Designing a minibinder against a DUF6869 protein

The target is a DUF6869 domain-containing protein from Alphaproteobacteria.

Target sequence: MGQNRYRDELERALARSDAKSLRDTISVYHQFAALDGKAAQSFYDDNSVEIDAVILSVNDPDKAFAYLALSTSMFDEPRFLMLMAAGPLENLMKKPRREVIGRIVAEARKNPRFRWMLTGVYLHAISDDARLAIAPLIAGMSSEGPVPDRSS

Starting binder: MSLFFYLLGMSPEDQLVVFEVVRKLRNGKYEKAEKELREFLKENKDYSESFKEVVEIILDYIEEVLN

Predicted complex (target, then binder):
Amino acid sequence: MGQNRYRDELERALARSDAKSLRDTISVYHQFAALDGKAAQSFYDDNSVEIDAVILSVNDPDKAFAYLALSTSMFDEPRFLMLMAAGPLENLMKKPRREVIGRIVAEARKNPRFRWMLTGVYLHAISDDARLAIAPLIAGMSSEGPVPDRSS
Amino acid sequence: MSLFFYLLGMSPEDQLVVFEVVRKLRNGKYEKAEKELREFLKENKDYSESFKEVVEIILDYIEEVLN
């Protein structure tokens, strides 16, 4: 569980003074993620600040958690949520401080989509501590099933 | 080793292949994952460099686990 005054990471993200900017940024990234080839390159050239902000969000864990939580609320596509899992979520777990691991575990218990996204993390890219912490959260979970419903 | 930057350099269709393979690895289905990757490569498709690199990374890992 994050800071005591927020129930979950989505509530924390929406309470930020820059919440609108974060939503706009993740929306740009979502559009980028649907493109390939020349279209993706052209879109990146026009929107590199927003796209790079998501890619490099591990440098500011509070933003990474915000982008992840917002994504579970704003988008339904399994591919996009798995891309977020393989990117910002996985990056948080490469060299995580203990408190980051705790936030991941707490959020996974509260947000079914966030828990489901953990099934898409490449386990050999993350730290031993993170791997051990998330193992019980994803044990027996079907990663081939539909994306869980949004948290209420 | 991170797959993320390679994922950004490939098509959405190829990303889905990678995600399915990663899920199989998480479930311990190493032989099945290897078979599927080698079948994709036999299709004689023009795969992106990012996809080829991810496939090599995953196949190297599978071989390490199975040996």

Every structure and every effect on binding described here is a computed prediction, and none has been measured.

If L16E/V22I/N27Q were made in the starting binder, our first parent, would you expect stronger or weaker binding? Weaker, by prediction. In the parent, Leu16 lies against the target's Arg79, Val22 meets its Tyr122, and Asn27 grazes its Ser143. The variant cannot be placed reliably, so its new contacts are unknown and no single change can be blamed.

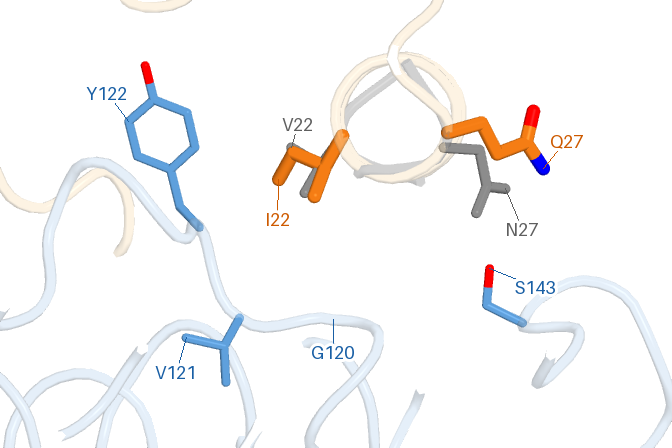
V22I and N27Q near target Gly120, Val121, Tyr122 and Ser143, with old side chains gray, new ones orange and target residues blue. Dashes in these pictures mark polar contacts in a single prediction; the discussion ignores those that don't recur across predictions.

Does R23Y damage binding? It does; predicted binding suffers. The binder's Arg23 rests on the target's Ser143 and hydrogen bonds to its backbone. With tyrosine, the binding position becomes uncertain. A stiff ring probably cannot follow this target loop as arginine's flexible chain of hydrogen bond donors can.

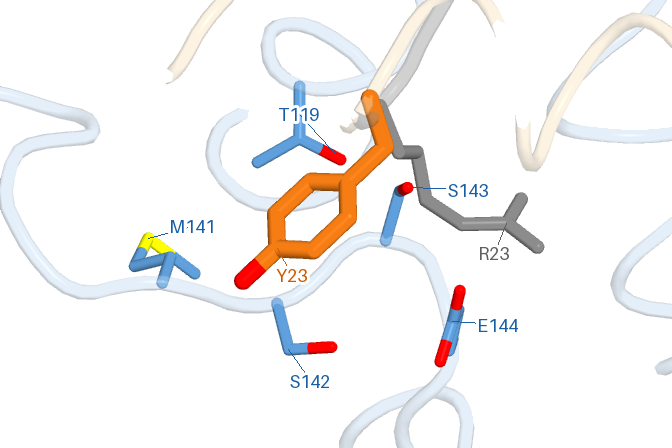
R23Y beside target Thr119 and the stretch from Met141 to Glu144.

Does the M1V/F4H/F19H variant lose or gain affinity relative to the parent? It is predicted to lose a great deal. The binder's Met1 only brushes the target, but Phe4 covers target Ile55, Leu83, Ala86, Gly87 and Pro88, while Phe19 sits against target Arg79, Met82 and Leu83. No dependable complex emerges. Polar histidines plausibly suit this largely greasy surface poorly, though neither is tested alone.

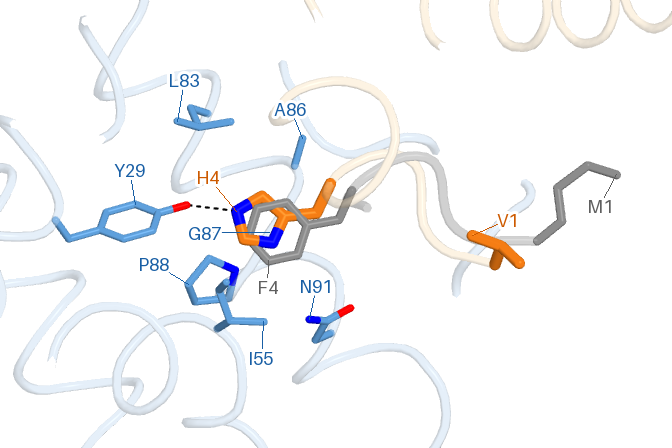
F4H and M1V, with target residues including Ile55, Leu83, Ala86 and Pro88.

How does F19L look for binding? Very poor, with a steep predicted decline. Leucine keeps the binder's position 19 hydrophobic, yet the variant finds no convincing place on the target. This suggests that spanning the target's Arg79, Met82 and Leu83 takes the size and flat face of phenylalanine.

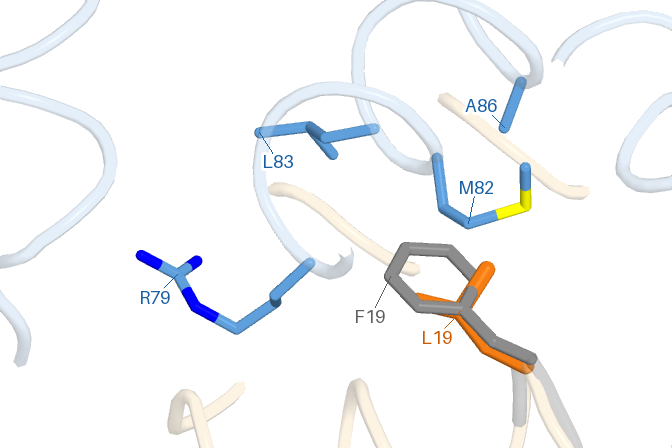
F19L laid onto the parent's pose, beside target Arg79, Met82, Leu83 and Ala86.

Would Q15T strengthen the binder's grip? No, the modelled grip weakens greatly. The binder's Gln15 hydrogen bonds to the target's Arg79, and with threonine the docking is unresolved. Threonine is also polar, but it may be too short to reach that partner, and its branched side chain is less comfortable in a helix.

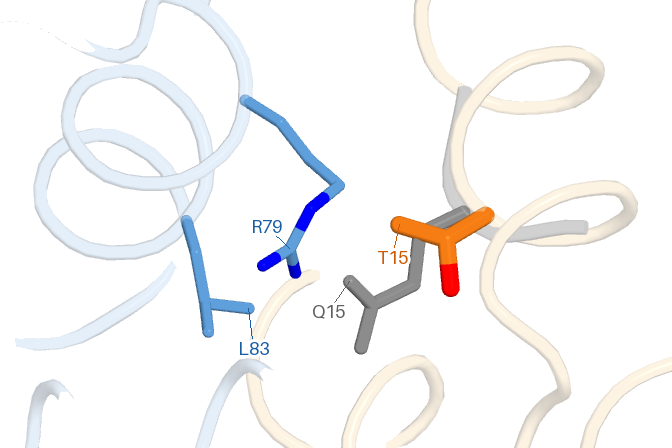
Q15T laid onto the parent's pose, near target Arg79 and Leu83.

Would you expect S2E/S11D/F19L to loosen the binder's hold? Yes, the predicted hold is far looser. In the parent, Ser2 hydrogen bonds to target Lys94 and Ser11 lies against target Asp36. An aspartate there could be repelled, but the variant has no trustworthy arrangement to inspect. F19L was very costly alone, so we learn little about the serines.

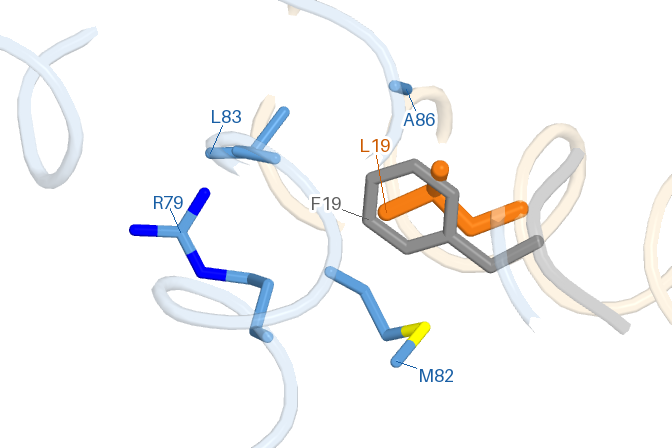
The F19L change in this variant, with target Arg79, Met82, Leu83 and Ala86.

Would F5Y/V22I/N27Q make a stronger or weaker binder? A stronger one, according to the prediction. The binder's Tyr5 keeps the contact phenylalanine had with target Ile55. Ile22 only skims target Gly120, Val121 and Tyr122, Gln27 has no lasting partner, and the binder's Arg23 gains contact with target Glu144. These small shifts do not clearly explain the gain. V22I/N27Q also appeared in the first variant, so that pair's fortunes depend on its company. All three changes are carried forward in a new parent.

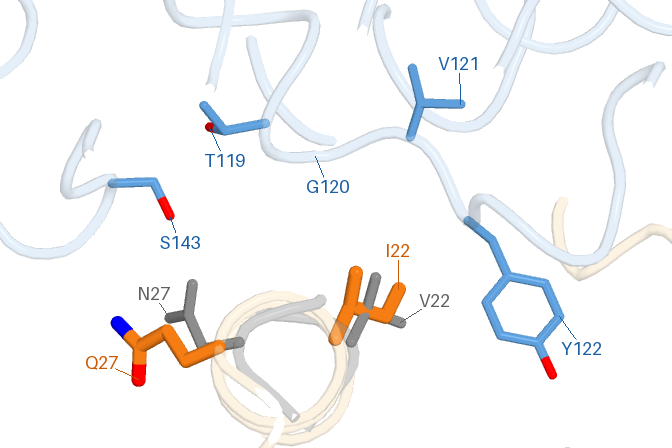
V22I and N27Q beside target Thr119 to Tyr122 and Ser143.

Does M10L/L16E/R26G harm binding? It doesn't; computed binding is about level, and the parent stays. The binder's Leu10 now brushes target Asp36, while Glu16 lets go of target Arg79. Binder Arg26 lay against target Thr119 and hydrogen bonded to the backbone of Ile138 and Met141, whereas glycine only grazes target Leu123 and Ile138. Other contacts come and go, and a level result could conceal opposing effects.

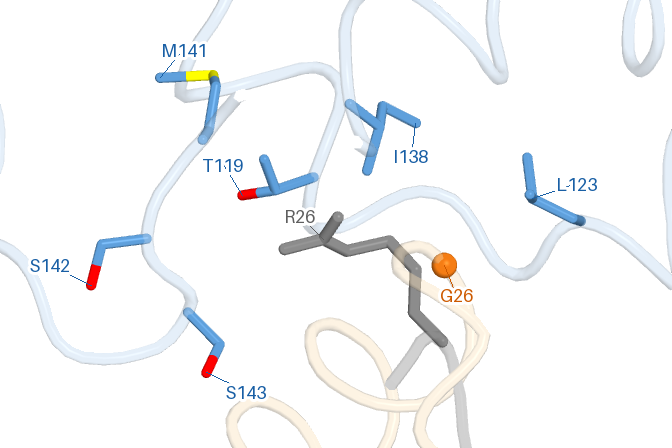
R26G with target Thr119, Leu123, Ile138 and Met141 to Ser143.

Does L8I/I22L/Y61I gain or lose affinity? It loses heavily in the prediction. The parent's Leu8 leans on target Ile55, Ile22 lightly meets the target around Gly120, and Tyr61 lies against target His124. The variant's placement is unclear. Altered branching at 8 or 22, or the missing ring at 61, could each be responsible.

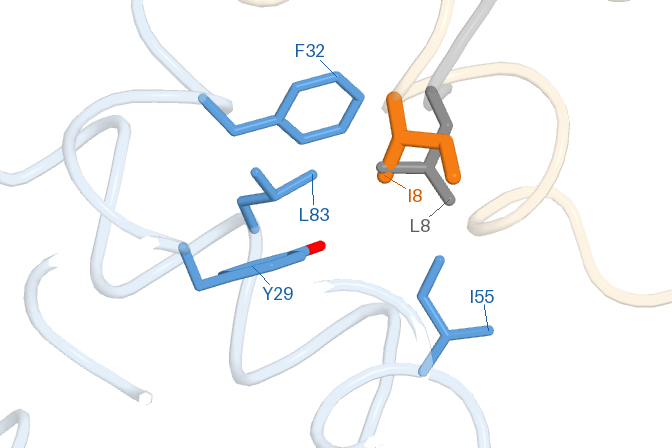
L8I among target Tyr29, Phe32, Ile55 and Leu83.

How does L16E look on its own? Very poor; predicted binding deteriorates sharply. Glutamate might seem a natural partner for the target's Arg79, and it does still lie against it, but no salt bridge appears. The binder's Phe19 loses its contact with Arg79, while its Tyr61 gains a hydrogen bond to target His124. Leucine may better support the packing around Arg79. Since the variant combining L16E with M10L/R26G held level, something in that pair presumably compensated.

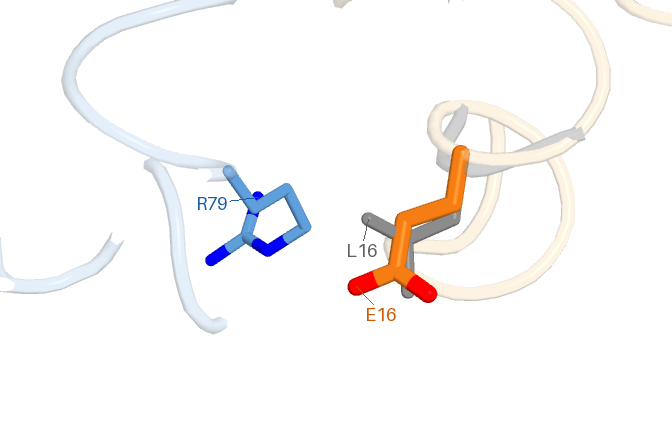
L16E next to target Arg79.

Would D14H tighten the grip on the target? No, it is predicted to weaken it. Neither aspartate nor histidine at binder position 14 makes a sustained target contact. Elsewhere, the binder's Glu20 approaches the like-charged target Glu144, though binder Arg26 and Tyr61 gain interactions with target Leu123 and His124. The contacts offer no clear explanation, and the effect may be indirect.

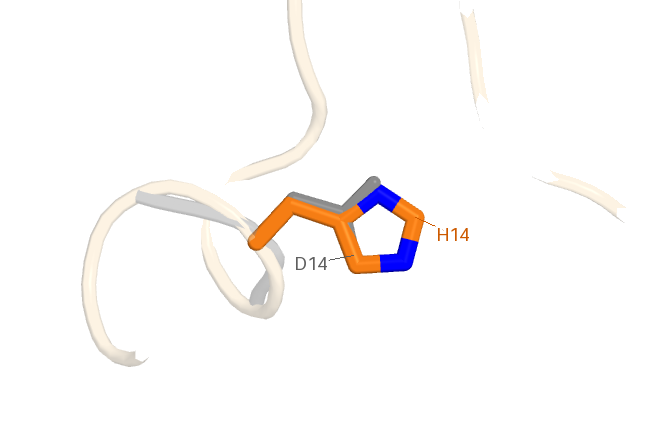
D14H, with no target residue close enough to be drawn.

Would you expect M1F/F19R/I22R to loosen the hold? Yes, the computed hold is much looser. The binder's Met1 and Ile22 had only light contacts around target Tyr122, but Phe19 was seated on target Arg79, Met82 and Leu83. No reliable bound structure results. Arginine at 19 would bring positive charge to a greasy patch beside another arginine, a likely problem, although the other changes may contribute.

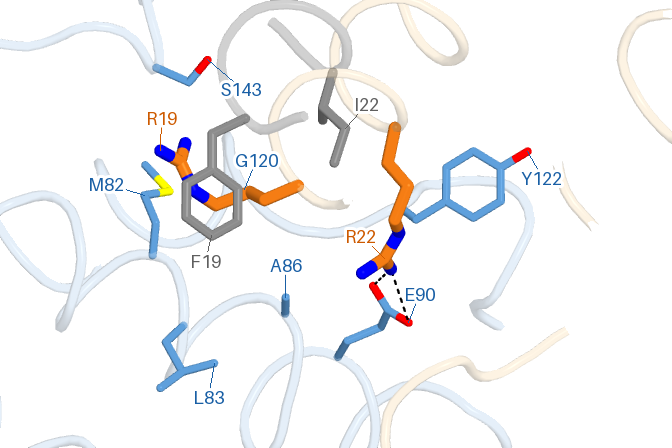
F19R and I22R, with target residues including Met82, Leu83, Glu90 and Tyr122.

If L8F/L16A/Y61H were made, would the binder be stronger or weaker? Far weaker, the prediction says. The variant enlarges the side chain facing target Ile55, shortens the one against target Arg79, and puts a smaller ring opposite target His124. Crowding and lost packing are both plausible, but its position on the target is too uncertain to tell.

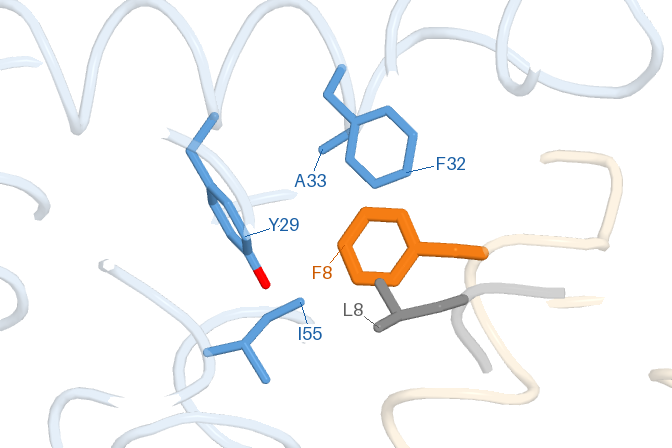
L8F near target Tyr29, Phe32, Ala33 and Ile55.

Does S2I/P12F/R26Q damage binding? It does, and the predicted damage is severe. Isoleucine lacks the hydroxyl that binder Ser2 offers target Lys94. Phenylalanine is much bulkier than binder Pro12, which nestles against target Ala34, Asp36 and Arg79, and glutamine has less reach than binder Arg26. With no settled complex, the loss cannot be divided among them.

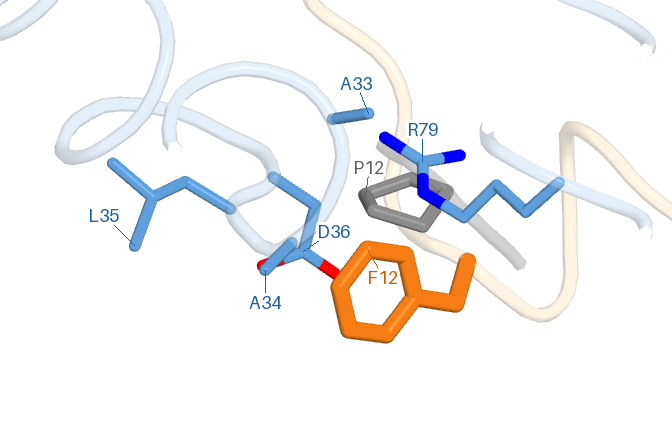
P12F beside target Ala33 to Asp36 and Arg79.

Does S11K/R23L/L25M lose or gain affinity against the parent? Its predicted affinity falls a long way. The binder's Ser11 adjoins target Asp36, Arg23 meets target Ser143 and Glu144, and Leu25 brushes target Tyr122. Lysine could in principle pair with Asp36, but no credible docking is found. Losing Arg23 is a reasonable suspect, given the earlier result with tyrosine.

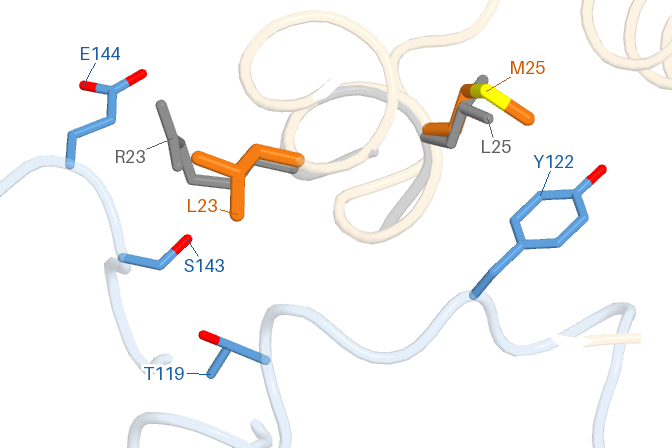
R23L and L25M laid onto the parent's pose, with target Thr119, Tyr122, Ser143 and Glu144.

How does F4H/P12E/Y61W look for binding? Very poor, as modelled, and it cannot be positioned with any assurance. Histidine again replaces the binder's Phe4 on the target's hydrophobic patch, glutamate brings like charge toward target Asp36, and tryptophan adds bulk by target His124. Any of these might matter.

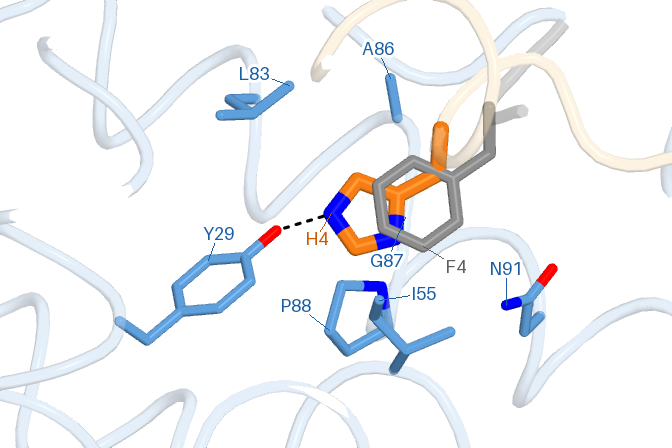
F4H with target residues including Ile55, Leu83, Ala86, Gly87 and Pro88.

Would R26G alone strengthen the grip? Yes, predicted binding strengthens greatly. The binder gives up Arg26's hydrogen bonds to the backbone of target Ile138 and Met141, and glycine makes only glancing contact. Its neighbours gain, however. Binder Ile22 settles onto target Gly120, while binder Arg23 leaves target Glu144 and reaches Met82 and Trp116. Arg23 now hydrogen bonds to target Thr119 and the backbone of Ser142, Ser143 and Gly145.

Removing a long side chain probably lets this binder helix seat more closely, which could also explain how L16E was offset earlier. R26G is carried forward in the new parent.

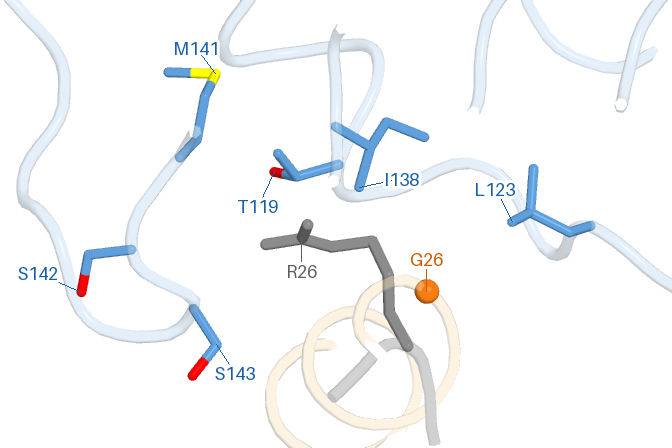
R26G beside target Thr119, Leu123, Ile138 and Met141 to Ser143.

Would you expect L7Y to loosen the hold? Yes, it loosens in the prediction. The binder's Leu7 only grazed target Leu83 and Ala86. Tyrosine presses more fully on Ala86, and binder Ile22 gains contact with target Tyr122, but binder Leu8 loses target Leu83. The larger ring may make its own contact at a neighbour's expense.

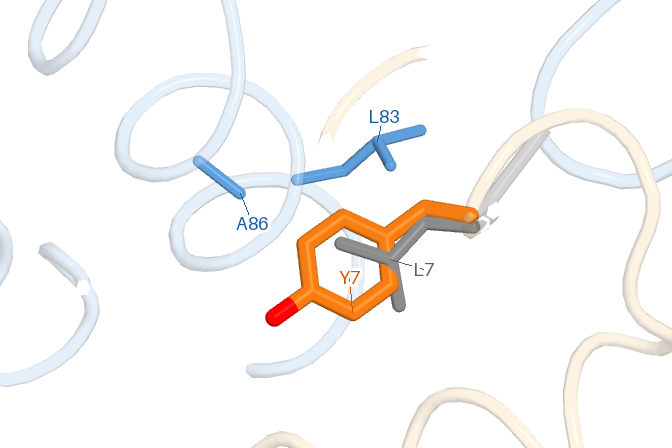
L7Y beside target Leu83 and Ala86.

Would L3W/R23S/I58W give a stronger or weaker binder? Much weaker, by prediction, with no well-defined complex. The binder's Leu3 rests on target Tyr122 and Ile58 just reaches it, so tryptophans could crowd that spot. Serine is also too short to reproduce Arg23's network with target Thr119 and the Ser143 loop. The changes are not tested separately.

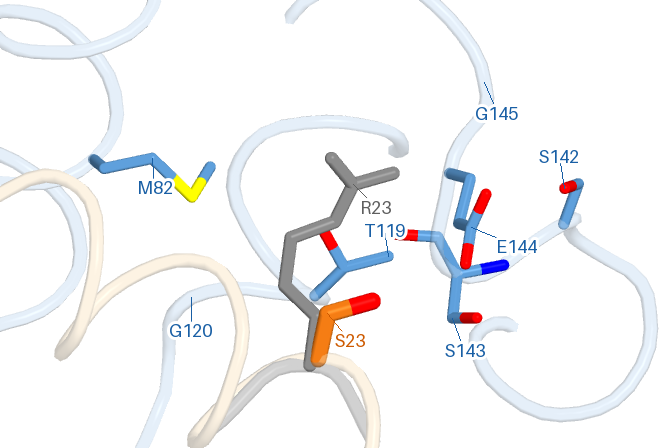
R23S laid onto the parent's pose, with target Met82, Thr119, Gly120 and Ser142 to Gly145.

The best design overall carries F5Y/V22I/R26G/N27Q. It is predicted to bind far better than the starting binder, and its interface is modelled with confidence.

Final binder: MSLFYYLLGMSPEDQLVVFEVIRKLGQGKYEKAEKELREFLKENKDYSESFKEVVEIILDYIEEVLN

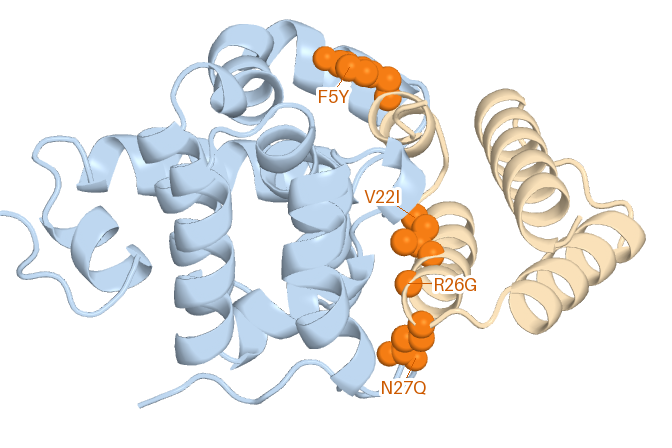
The whole final complex, with the target pale blue, the binder pale orange and side chains that differ from the start as orange spheres.

The predictions favor hydrophobic cover for the target's Ile55, Met82, Leu83 and Ala86, supplied by the binder's Phe4, Tyr5, Leu8 and Phe19. The evidence is clearest at 19, where even leucine falls short. Around target Arg79, they favor a hydrogen-bonding glutamine at binder position 15 and leucine at 16, with Pro12 alongside.

Toward the target's Ser143 loop, they favor arginine at binder position 23 and glycine at 26, apparently to leave room for a close approach. In that setting, binder Gln27 and Lys29 also hydrogen bond to the loop. Binder Leu3 and Leu25 against target Tyr122, Ile22 against Gly120, Tyr61 against His124 and Ser2 bonded to Lys94 complete the interface, though their individual worth is untested.

The predictions argue against shrinking binder positions 15 or 19, replacing Arg23, or introducing glutamate at 16, tyrosine at 7 or histidine at 14. More tentatively, they discourage polar side chains on the target's hydrophobic patch. They favor judging each side chain by how well it lets its neighbours fit, as well as by the contacts it makes itself.